The target is the lysozyme inhibitor LprI-like N-terminal domain-containing protein from Hyphomicrobiales, possibly just one domain of it. The binder is a helical minibinder of 71 residues.

Target sequence: MPASPHPCCCSPRLRPPSRKSAPDDCGNAQTQLEINDCVARDYDRADAELNAVWKKAIAEMKSIDADLPPEQSGAADALLKSQRAWIAYRDGQCEAAGFQFVGGSIRGSTVGGCLADLTRKRTAELQTFLETN

Starting binder: DILERIREAARNGSHVEQFQAMRELNRILREMDGEDGEALREFYQEALESADDPGEAVRIAAEALSEYLNQ

Folding the sequences together gives this model.
Amino acid sequence: MPASPHPCCCSPRLRPPSRKSAPDDCGNAQTQLEINDCVARDYDRADAELNAVWKKAIAEMKSIDADLPPEQSGAADALLKSQRAWIAYRDGQCEAAGFQFVGGSIRGSTVGGCLADLTRKRTAELQTFLETN
Amino acid sequence: DILERIREAARNGSHVEQFQAMRELNRILREMDGEDGEALREFYQEALESADDPGEAVRIAAEALSEYLNQ
Repeated sequence: MPASPHPCCCSPRLRPPSRKSAPDDCGNAQTQLEINDCVARDYDRADAELNAVWKKAIAEMKSIDADLPPEQSGAADALLKSQRAWIAYRDGQCEAAGFQFVGGSIRGSTVGGCLADLTRKRTAELQTFLETN
Repeated sequence: DILERIREAARNGSHVEQFQAMRELNRILREMDGEDGEALREFYQEALESADDPGEAVRIAAEALSEYLNQ
């Protein structure tokens, strides 16, 4: 017969086991819903910041291409290729991070934190295309 | 249908896809007003705390929301 959930749910659930897998300020959350929501909202913020910088970065690359002969253009295509590769990297890395945990709630917090962290790092990388003076 | 995509990802998705499904559902429920929104969020919270699999809780809550919107 399939066993009930193992008594080896000895994974401690009294508090989130690792604050490192949850974004800043999620330590105040008391319920699983509050923890999940806090992690999701932190990723929302990171994603919104990335999208805002992405729009500027790709527009800058298109502007560079507009000043080039068509046969010499390619800045926007190169950055787009870079972004698609980064998305695949982000998703694979955070999928792997999810496999390091047995419990679903800890796994979800770890995955969300991984996504937010990598997204903020990517935003910083894209901002280098916008640096002037 | 966004709720169907949420249910499918929660049930069959990768870890990242399950996180994204949870994130999407949380956003939708957070934006619902009134007693019905509160009831759906309470139902979801109870499902999260009782389910062995958080993905199952997301799927069940998305189904409940879909039924609510279609009545």

The target's site is mostly helical. One side, from T31 to D44, mixes acids with the nonpolar L33, V39, A40 and Y43. The other runs from R90 to L115 and includes E95 and several glycines. The binder meets it mainly through its second helix, helped by the third and fourth. All structures here are computed, and every effect comes from a prediction model's scoring of the interface rather than from measurement.

Each candidate is built on and compared with the parent, the best design so far. Swapped positions always belong to the binder, and the residues they touch to the target.

## Candidate 1

The swaps are N to L at position 26 and P to E at position 54. N26 grazes the target's L33, N36 and D37, while P54 rests on G104.

The modelled interface improves, and this becomes the parent. L26 packs against N36 and D37, E54 hydrogen-bonds to the G108 backbone, and the binder's Q45 gains a bond to the L33 backbone. Closer packing and polar anchoring could both contribute.

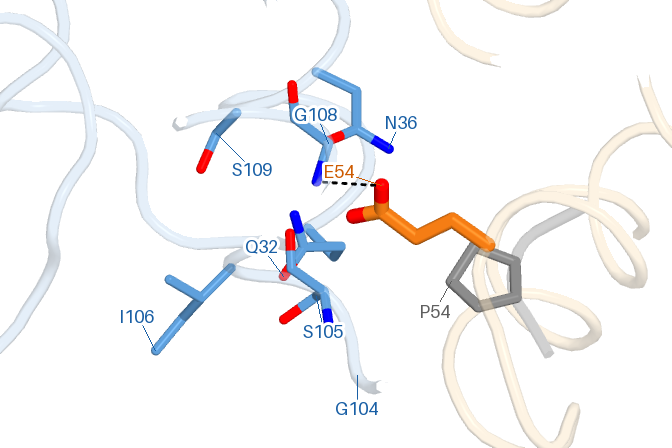
P to E at position 54 near the target's N36, G104 and G108, with the old side chain gray, the new one orange and target residues blue. In every panel, a dashed line is a polar contact in that particular model; the discussion ignores those that don't recur across predictions.

## Candidate 2

Here we have H to Y at position 15 and R to M at position 23. H15 lies against the target's E95, G98, F99 and R107, hydrogen-bonding to E95. R23 covers A40 and Y43 and forms salt bridges with D44 and D47.

The pair is predicted to be damaging. Both replacements keep the packing, but Y15 holds E95 only through its own backbone, and M23 cannot pair with the acids. The lost polar contacts are the likely cost.

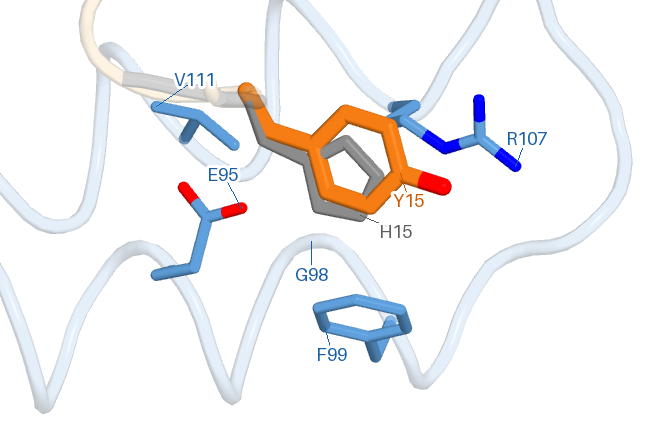
H to Y at position 15, with the target's E95, G98, F99 and R107.

## Candidate 3

This combines Q to A at position 20, L to A at 26, L to I at 48 and E to D at 54. Q20 brushes the target's Y43 and L115, L26 sits on N36 and D37, L48 covers Q32 and L33, and E54 bonds to G108.

The candidate is far inferior by the score. I48 and D54 preserve the old contacts, with D54 adding S105, whereas both alanines all but leave the target. That points to lost packing, though neither alanine is tested alone.

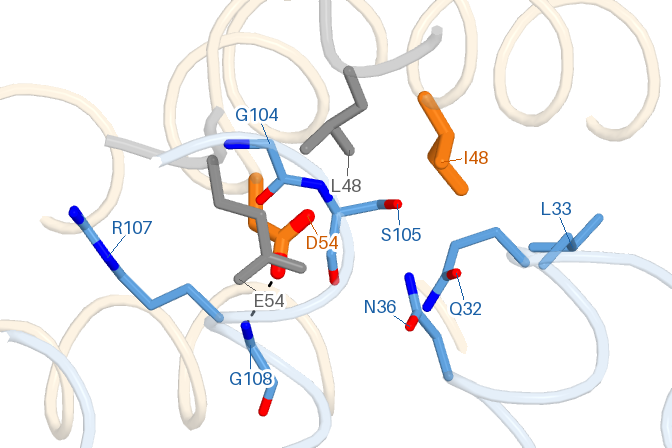
E to D at position 54 and L to I at 48, with the target's Q32, L33, S105 and G108.

## Candidate 4

Next come R to K at position 23, which pairs with the target's D44 and D47, and L to F at position 26, over N36 and D37.

We expect a much weaker binder. K23 keeps the D44 bridge but not D47, F26 extends to L33, and the binder's V16 stops packing on E95. The ring may be too bulky to let the helix settle, but the contacts hardly explain so large a drop.

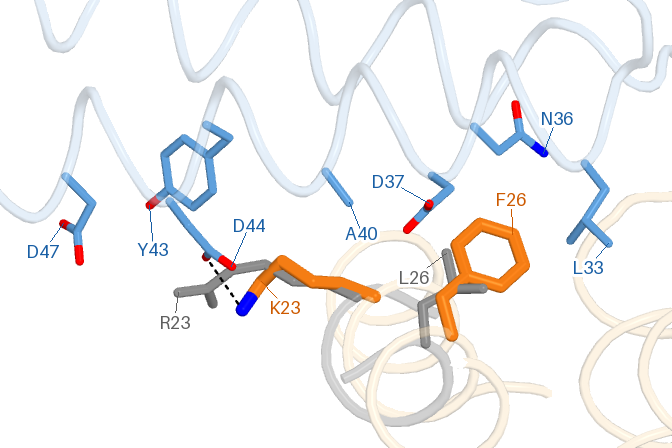
R to K at position 23 and L to F at 26, with the target's L33, D37, D44 and D47.

## Candidate 5

The changes are H to F at position 15, the hydrogen-bonding partner of the target's E95, and L to E at position 26, against N36 and D37.

The modelled interface deteriorates sharply. F15 packs like histidine but has no polar atoms in its side chain. E26 bonds to the D37 backbone yet brings acid close to acid. The binder's E54 gains a bond to N36 and Q45 loses its bond to L33. Repulsion and a looser hold on E95 probably combine.

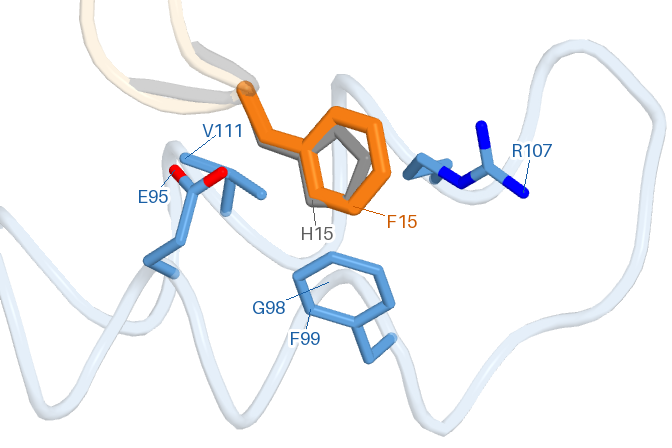
H to F at position 15, with the target's E95, F99 and R107.

## Candidate 6

This candidate takes R to Q at position 23 and R to W at position 30. R23 bridges to the target's D44 and D47; R30 bridges to D37 while lying against the like-charged R41.

It is inferior by the score. Q23 hydrogen-bonds to D44 and the A40 backbone, and W30 bonds to D37 and touches the target's R19. The binder's V16 also slips off E95. Neutral hydrogen bonds seem a poor exchange for salt bridges on this acidic face.

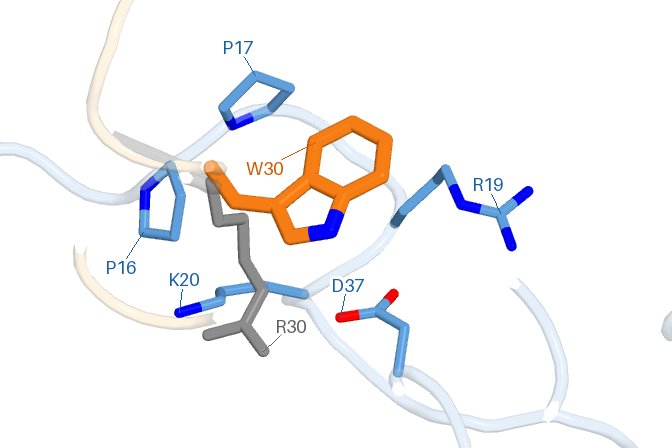
R to W at position 30, with the target's R19 and D37 and the old binder laid onto the new pose.

## Candidate 7

Now it is R to E at position 23, beside the target's Y43, D44 and D47, and Y to M at position 44, which packs on L33.

The prediction is a weaker binder. M44 still reaches L33, although the binder's Q45 loses its bond there. E23 leaves Y43 and faces D44 with the same charge, making attraction turned into repulsion the simplest explanation.

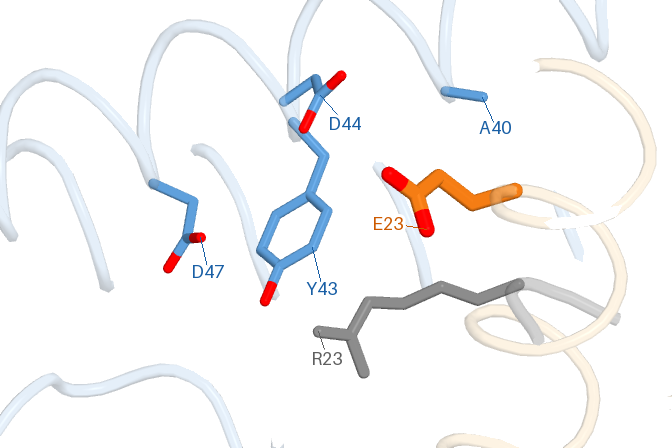
R to E at position 23, with the target's A40, Y43, D44 and D47.

## Candidate 8

The swaps are F to Y at position 19 and D to K at position 52. F19 nestles among the target's V39, A40, Y43, V111, G112 and L115; D52, in a loop, has no lasting contact.

Together they are predicted to be damaging. K52 also stays clear of the target. Y19 bonds to the A40 backbone and touches G108, but gives up packing on V39, A40 and Y43. This nonpolar pocket probably accommodates a hydroxyl poorly.

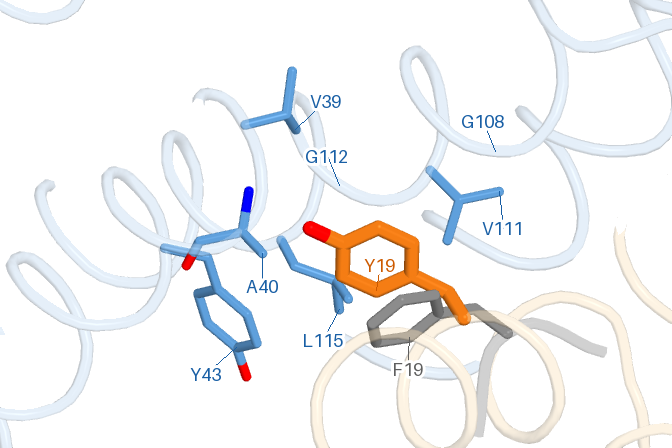
F to Y at position 19, among the target's V39, A40, Y43, V111 and L115.

## Candidate 9

Here F to I at position 19, in that same pocket, accompanies L to I at position 26, over the target's N36 and D37.

The modelled interface deteriorates greatly. I26 keeps leucine's partners, but I19 reaches only G108, V111 and L115. The binder's H15 loses its hold on G98 and the E95 backbone, E54 trades G108 for N36, and Q20 engages Y43. An underfilled pocket may be unsettling the surrounding contacts.

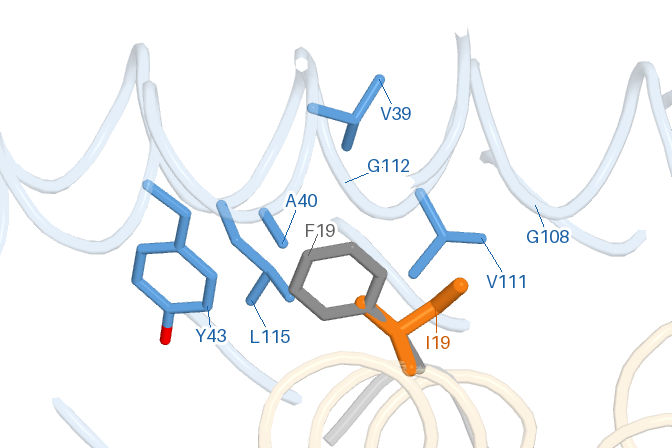
F to I at position 19, with the target's V39, Y43, G108, V111 and L115.

## Candidate 10

This pairs R to D at position 30, between the target's D37 and R41, with L to N at position 48, on Q32 and L33.

The score rates it inferior. D30 now bridges to the target's R41 but sits near D37, which picks up the binder's own R41. N48 touches only Q32. The charge reversal trades one conflict for another, so uncovering L33 may be the greater loss.

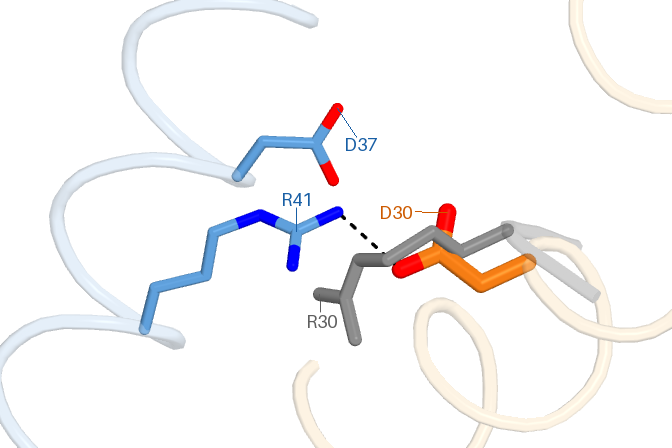
R to D at position 30, with the target's D37 and R41.

## Candidate 11

The changes are Q to F at position 20, which only skims the target's Y43 and L115, and L to Q at position 40, which makes no consistent contact.

This is predicted to be advantageous, and both swaps pass into the new parent. F20 packs on Y43 and L115, while Q40 remains off the interface. The ring is the likelier contributor, extending the nonpolar contact beside the binder's F19.

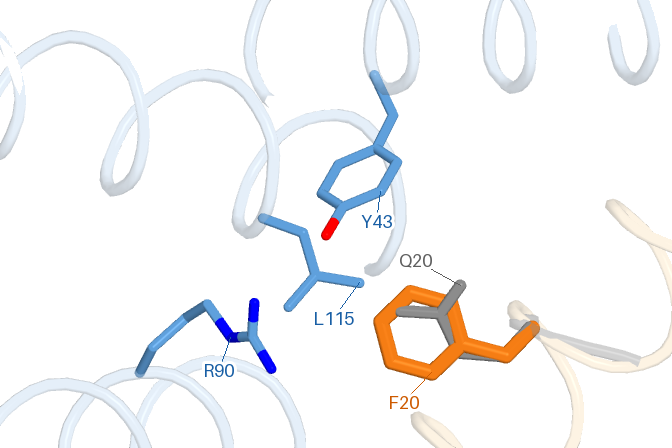
Q to F at position 20, with the target's Y43, R90 and L115.

## Candidate 12

Next are S to D at position 14, a loop residue just brushing the target's E95, and E to M at position 54, which lies on G104 and S105 and bonds to the G108 backbone.

A weaker binder is expected. D14 presses a negative charge against E95, and M54 touches G108 without a hydrogen bond. Either could outweigh the packing that the binder's M22 gains on A40.

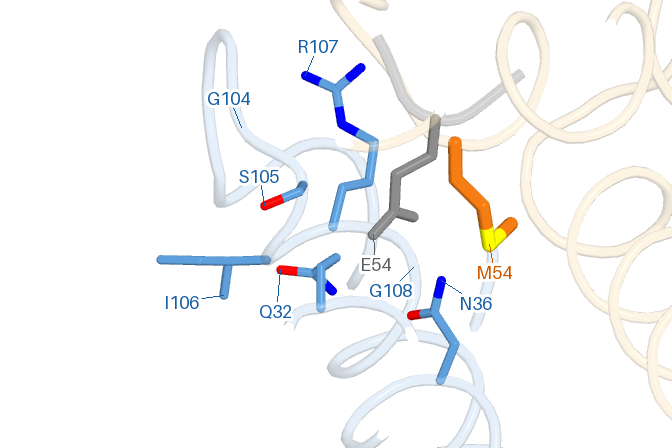
E to M at position 54, with the target's G104, S105 and G108.

## Candidate 13

We have V to S at position 16 and M to R at position 22. V16 fits against the target's D91, C94, E95 and L115, its backbone bonding to E95. M22 leans on N36.

The swaps are predicted to be severely damaging. R22 still touches N36, but S16 retains only L115. The binder's H15 loses a bond to R107 and takes over V111 from F19, and Q45 loses its L33 bond. Serine is probably too small and polar to seat this end of the helix.

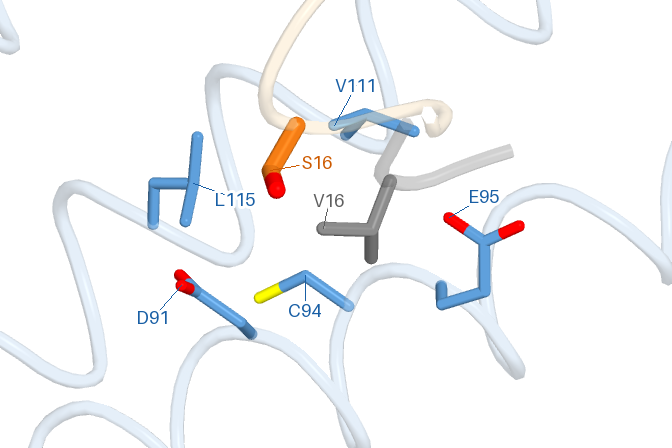
V to S at position 16, with the target's D91, C94, E95 and L115.

## Candidate 14

The swaps are M to E at position 22, against the target's N36, and R to Y at position 41, in glancing contact with L33.

The modelled interface deteriorates. E22 bonds to N36, Y41 packs on L33 and bonds to D37, and the binder's R23 and R30 gain salt bridges. However, its F19 leaves V111, L26 leaves N36 and Q45 loses its L33 bond. The added contacts may come at the expense of the central fit.

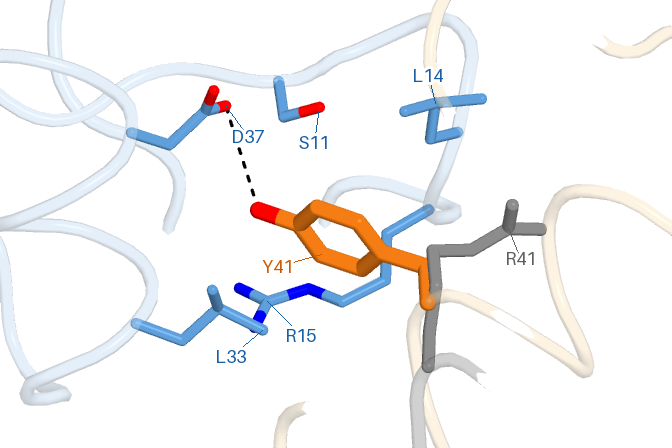
R to Y at position 41, with the target's L33 and D37.

## Candidate 15

This takes R to H at position 23, which covers the target's A40 and Y43 and bridges to D44, and L to Y at position 26, now touching L33, N36 and D37.

It is much inferior by the score. H23 reduces the bridge to a hydrogen bond and leaves Y43. Y26 bonds to D37 but leaves N36, and the binder's F19 loses A40. Lost charge and an oversized residue at 26 are both plausible causes.

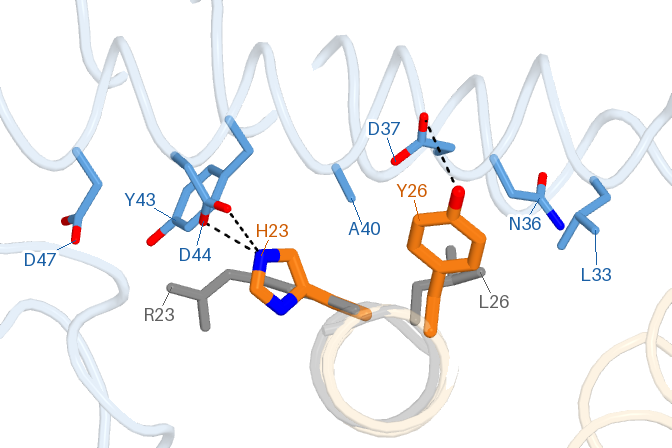
R to H at position 23 and L to Y at 26, with the target's N36, D37, Y43 and D44.

## Candidate 16

Here F to Y at position 19, in the pocket by the target's V39 and Y43, joins E to L at position 54, which bonds to G108.

The candidate is expected to be a far weaker binder. Y19 again loses V39, A40 and Y43, while L54 only grazes N36, G104 and G108. Position 54 appears to need a polar group to grip this glycine-rich stretch.

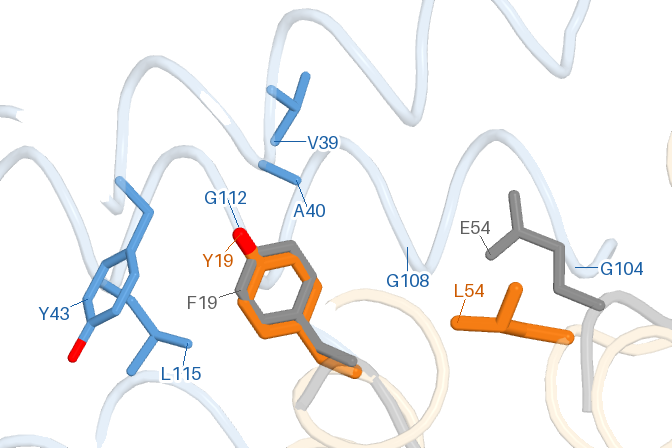
F to Y at position 19 and E to L at 54, with the target's V39, Y43, G108 and L115.

## Candidate 17

The changes are V to T at position 16, on the target's D91, C94, E95 and L115, and L to R at position 48, on Q32 and L33.

The modelled interface deteriorates markedly. T16 keeps valine's contacts except L115, and R48 keeps only Q32. The binder's Y44 gains a bond to N36, and E54 leaves S105. Each swap abandons a target leucine, which suggests that both positions need nonpolar side chains.

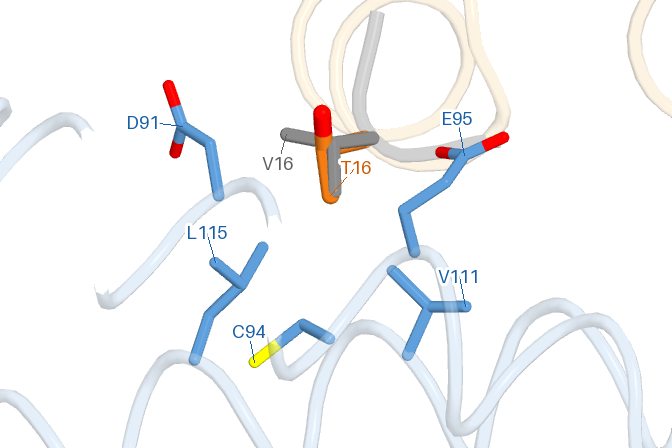
V to T at position 16, with the target's D91, C94, E95 and L115.

## Candidate 18

This combines H to F at position 15, F to R at 20, L to D at 26 and L to R at 48. H15 bonds to the target's E95 and R107, F20 covers Y43 and L115, L26 spans L33 to D37, and L48 rests on Q32 and L33.

The set is predicted to be heavily damaging. The pose shifts, with the binder's F19 leaving V39 and A40 and M22 leaving N36. F15 lacks histidine's side-chain bonds, R20 bonds to Y43 but nears R90, and D26 nears D44. R48 touches L33 and bridges to D37, apparently too little to offset the repulsions and lost packing.

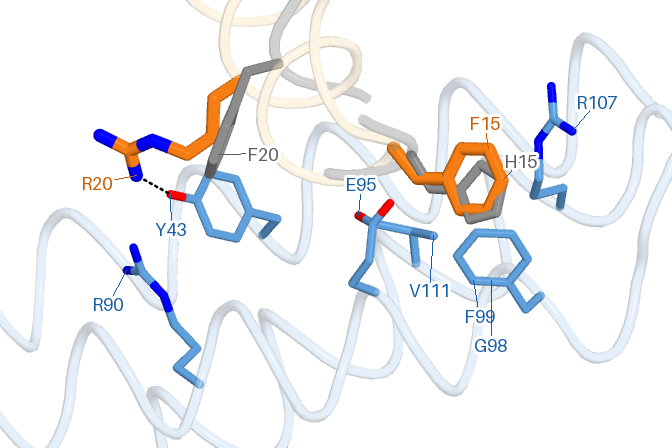
H to F at position 15 and F to R at 20, with the target's Y43, R90, E95 and R107.

## Candidate 19

The swaps are M to Q at position 22, R to K at 23, Y to F at 44 and E to D at 54. M22 touches the target's N36, R23 bridges to D44, Y44 packs on L33, and E54 bonds to G108.

The result is superior by the score and becomes the parent. Q22 and D54 both hydrogen-bond to N36, and D54 bonds to S105 in place of G108. K23 and F44 preserve the bridge and the packing. The network around N36 may explain the gain, but no swap is isolated. K23 and D54 also appeared in much poorer candidates, so their company evidently matters.

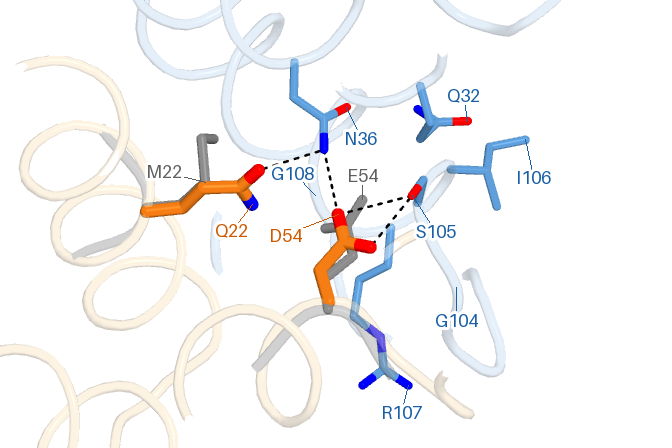
E to D at position 54 and M to Q at 22, with the target's N36, S105 and G108.

## What the target wants

The best design is candidate 19, which also carries L26 from candidate 1 and F20 and Q40 from candidate 11. It is far superior to the start by the score, and its interface is confidently predicted.

Final binder: DILERIREAARNGSHVEQFFAQKELLRILREMDGEDGEAQREFFQEALESADDDGEAVRIAAEALSEYLNQ

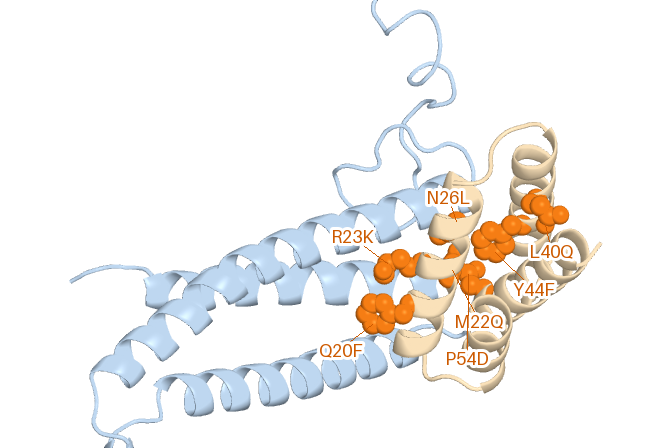
The whole final complex, with the target pale blue, the binder pale orange and side chains that differ from the start as orange spheres.

The predictions favor a nonpolar core on the binder's second helix: valine at 16 against the target's C94 and L115, and phenylalanines at 19 and 20 against Y43 and L115. Leucine suits position 26, and L48 and an aromatic residue at 44 cover the target's L33.

Around that core, they favor histidine at 15 for the target's E95 and R107, a positive charge at 23 for D44, and arginine at 30 for D37. Glutamine at 22 and an acid at 54 provide hydrogen bonds around N36, S105 and G108.

They disfavor polar replacements at 16 and 48, tyrosine or isoleucine at 19, rings or alanine at 26, nonpolar residues at 54, and acids facing the target's D37, D44 or E95. Since every candidate combines swaps, these preferences are inferences, firmest where several candidates agree.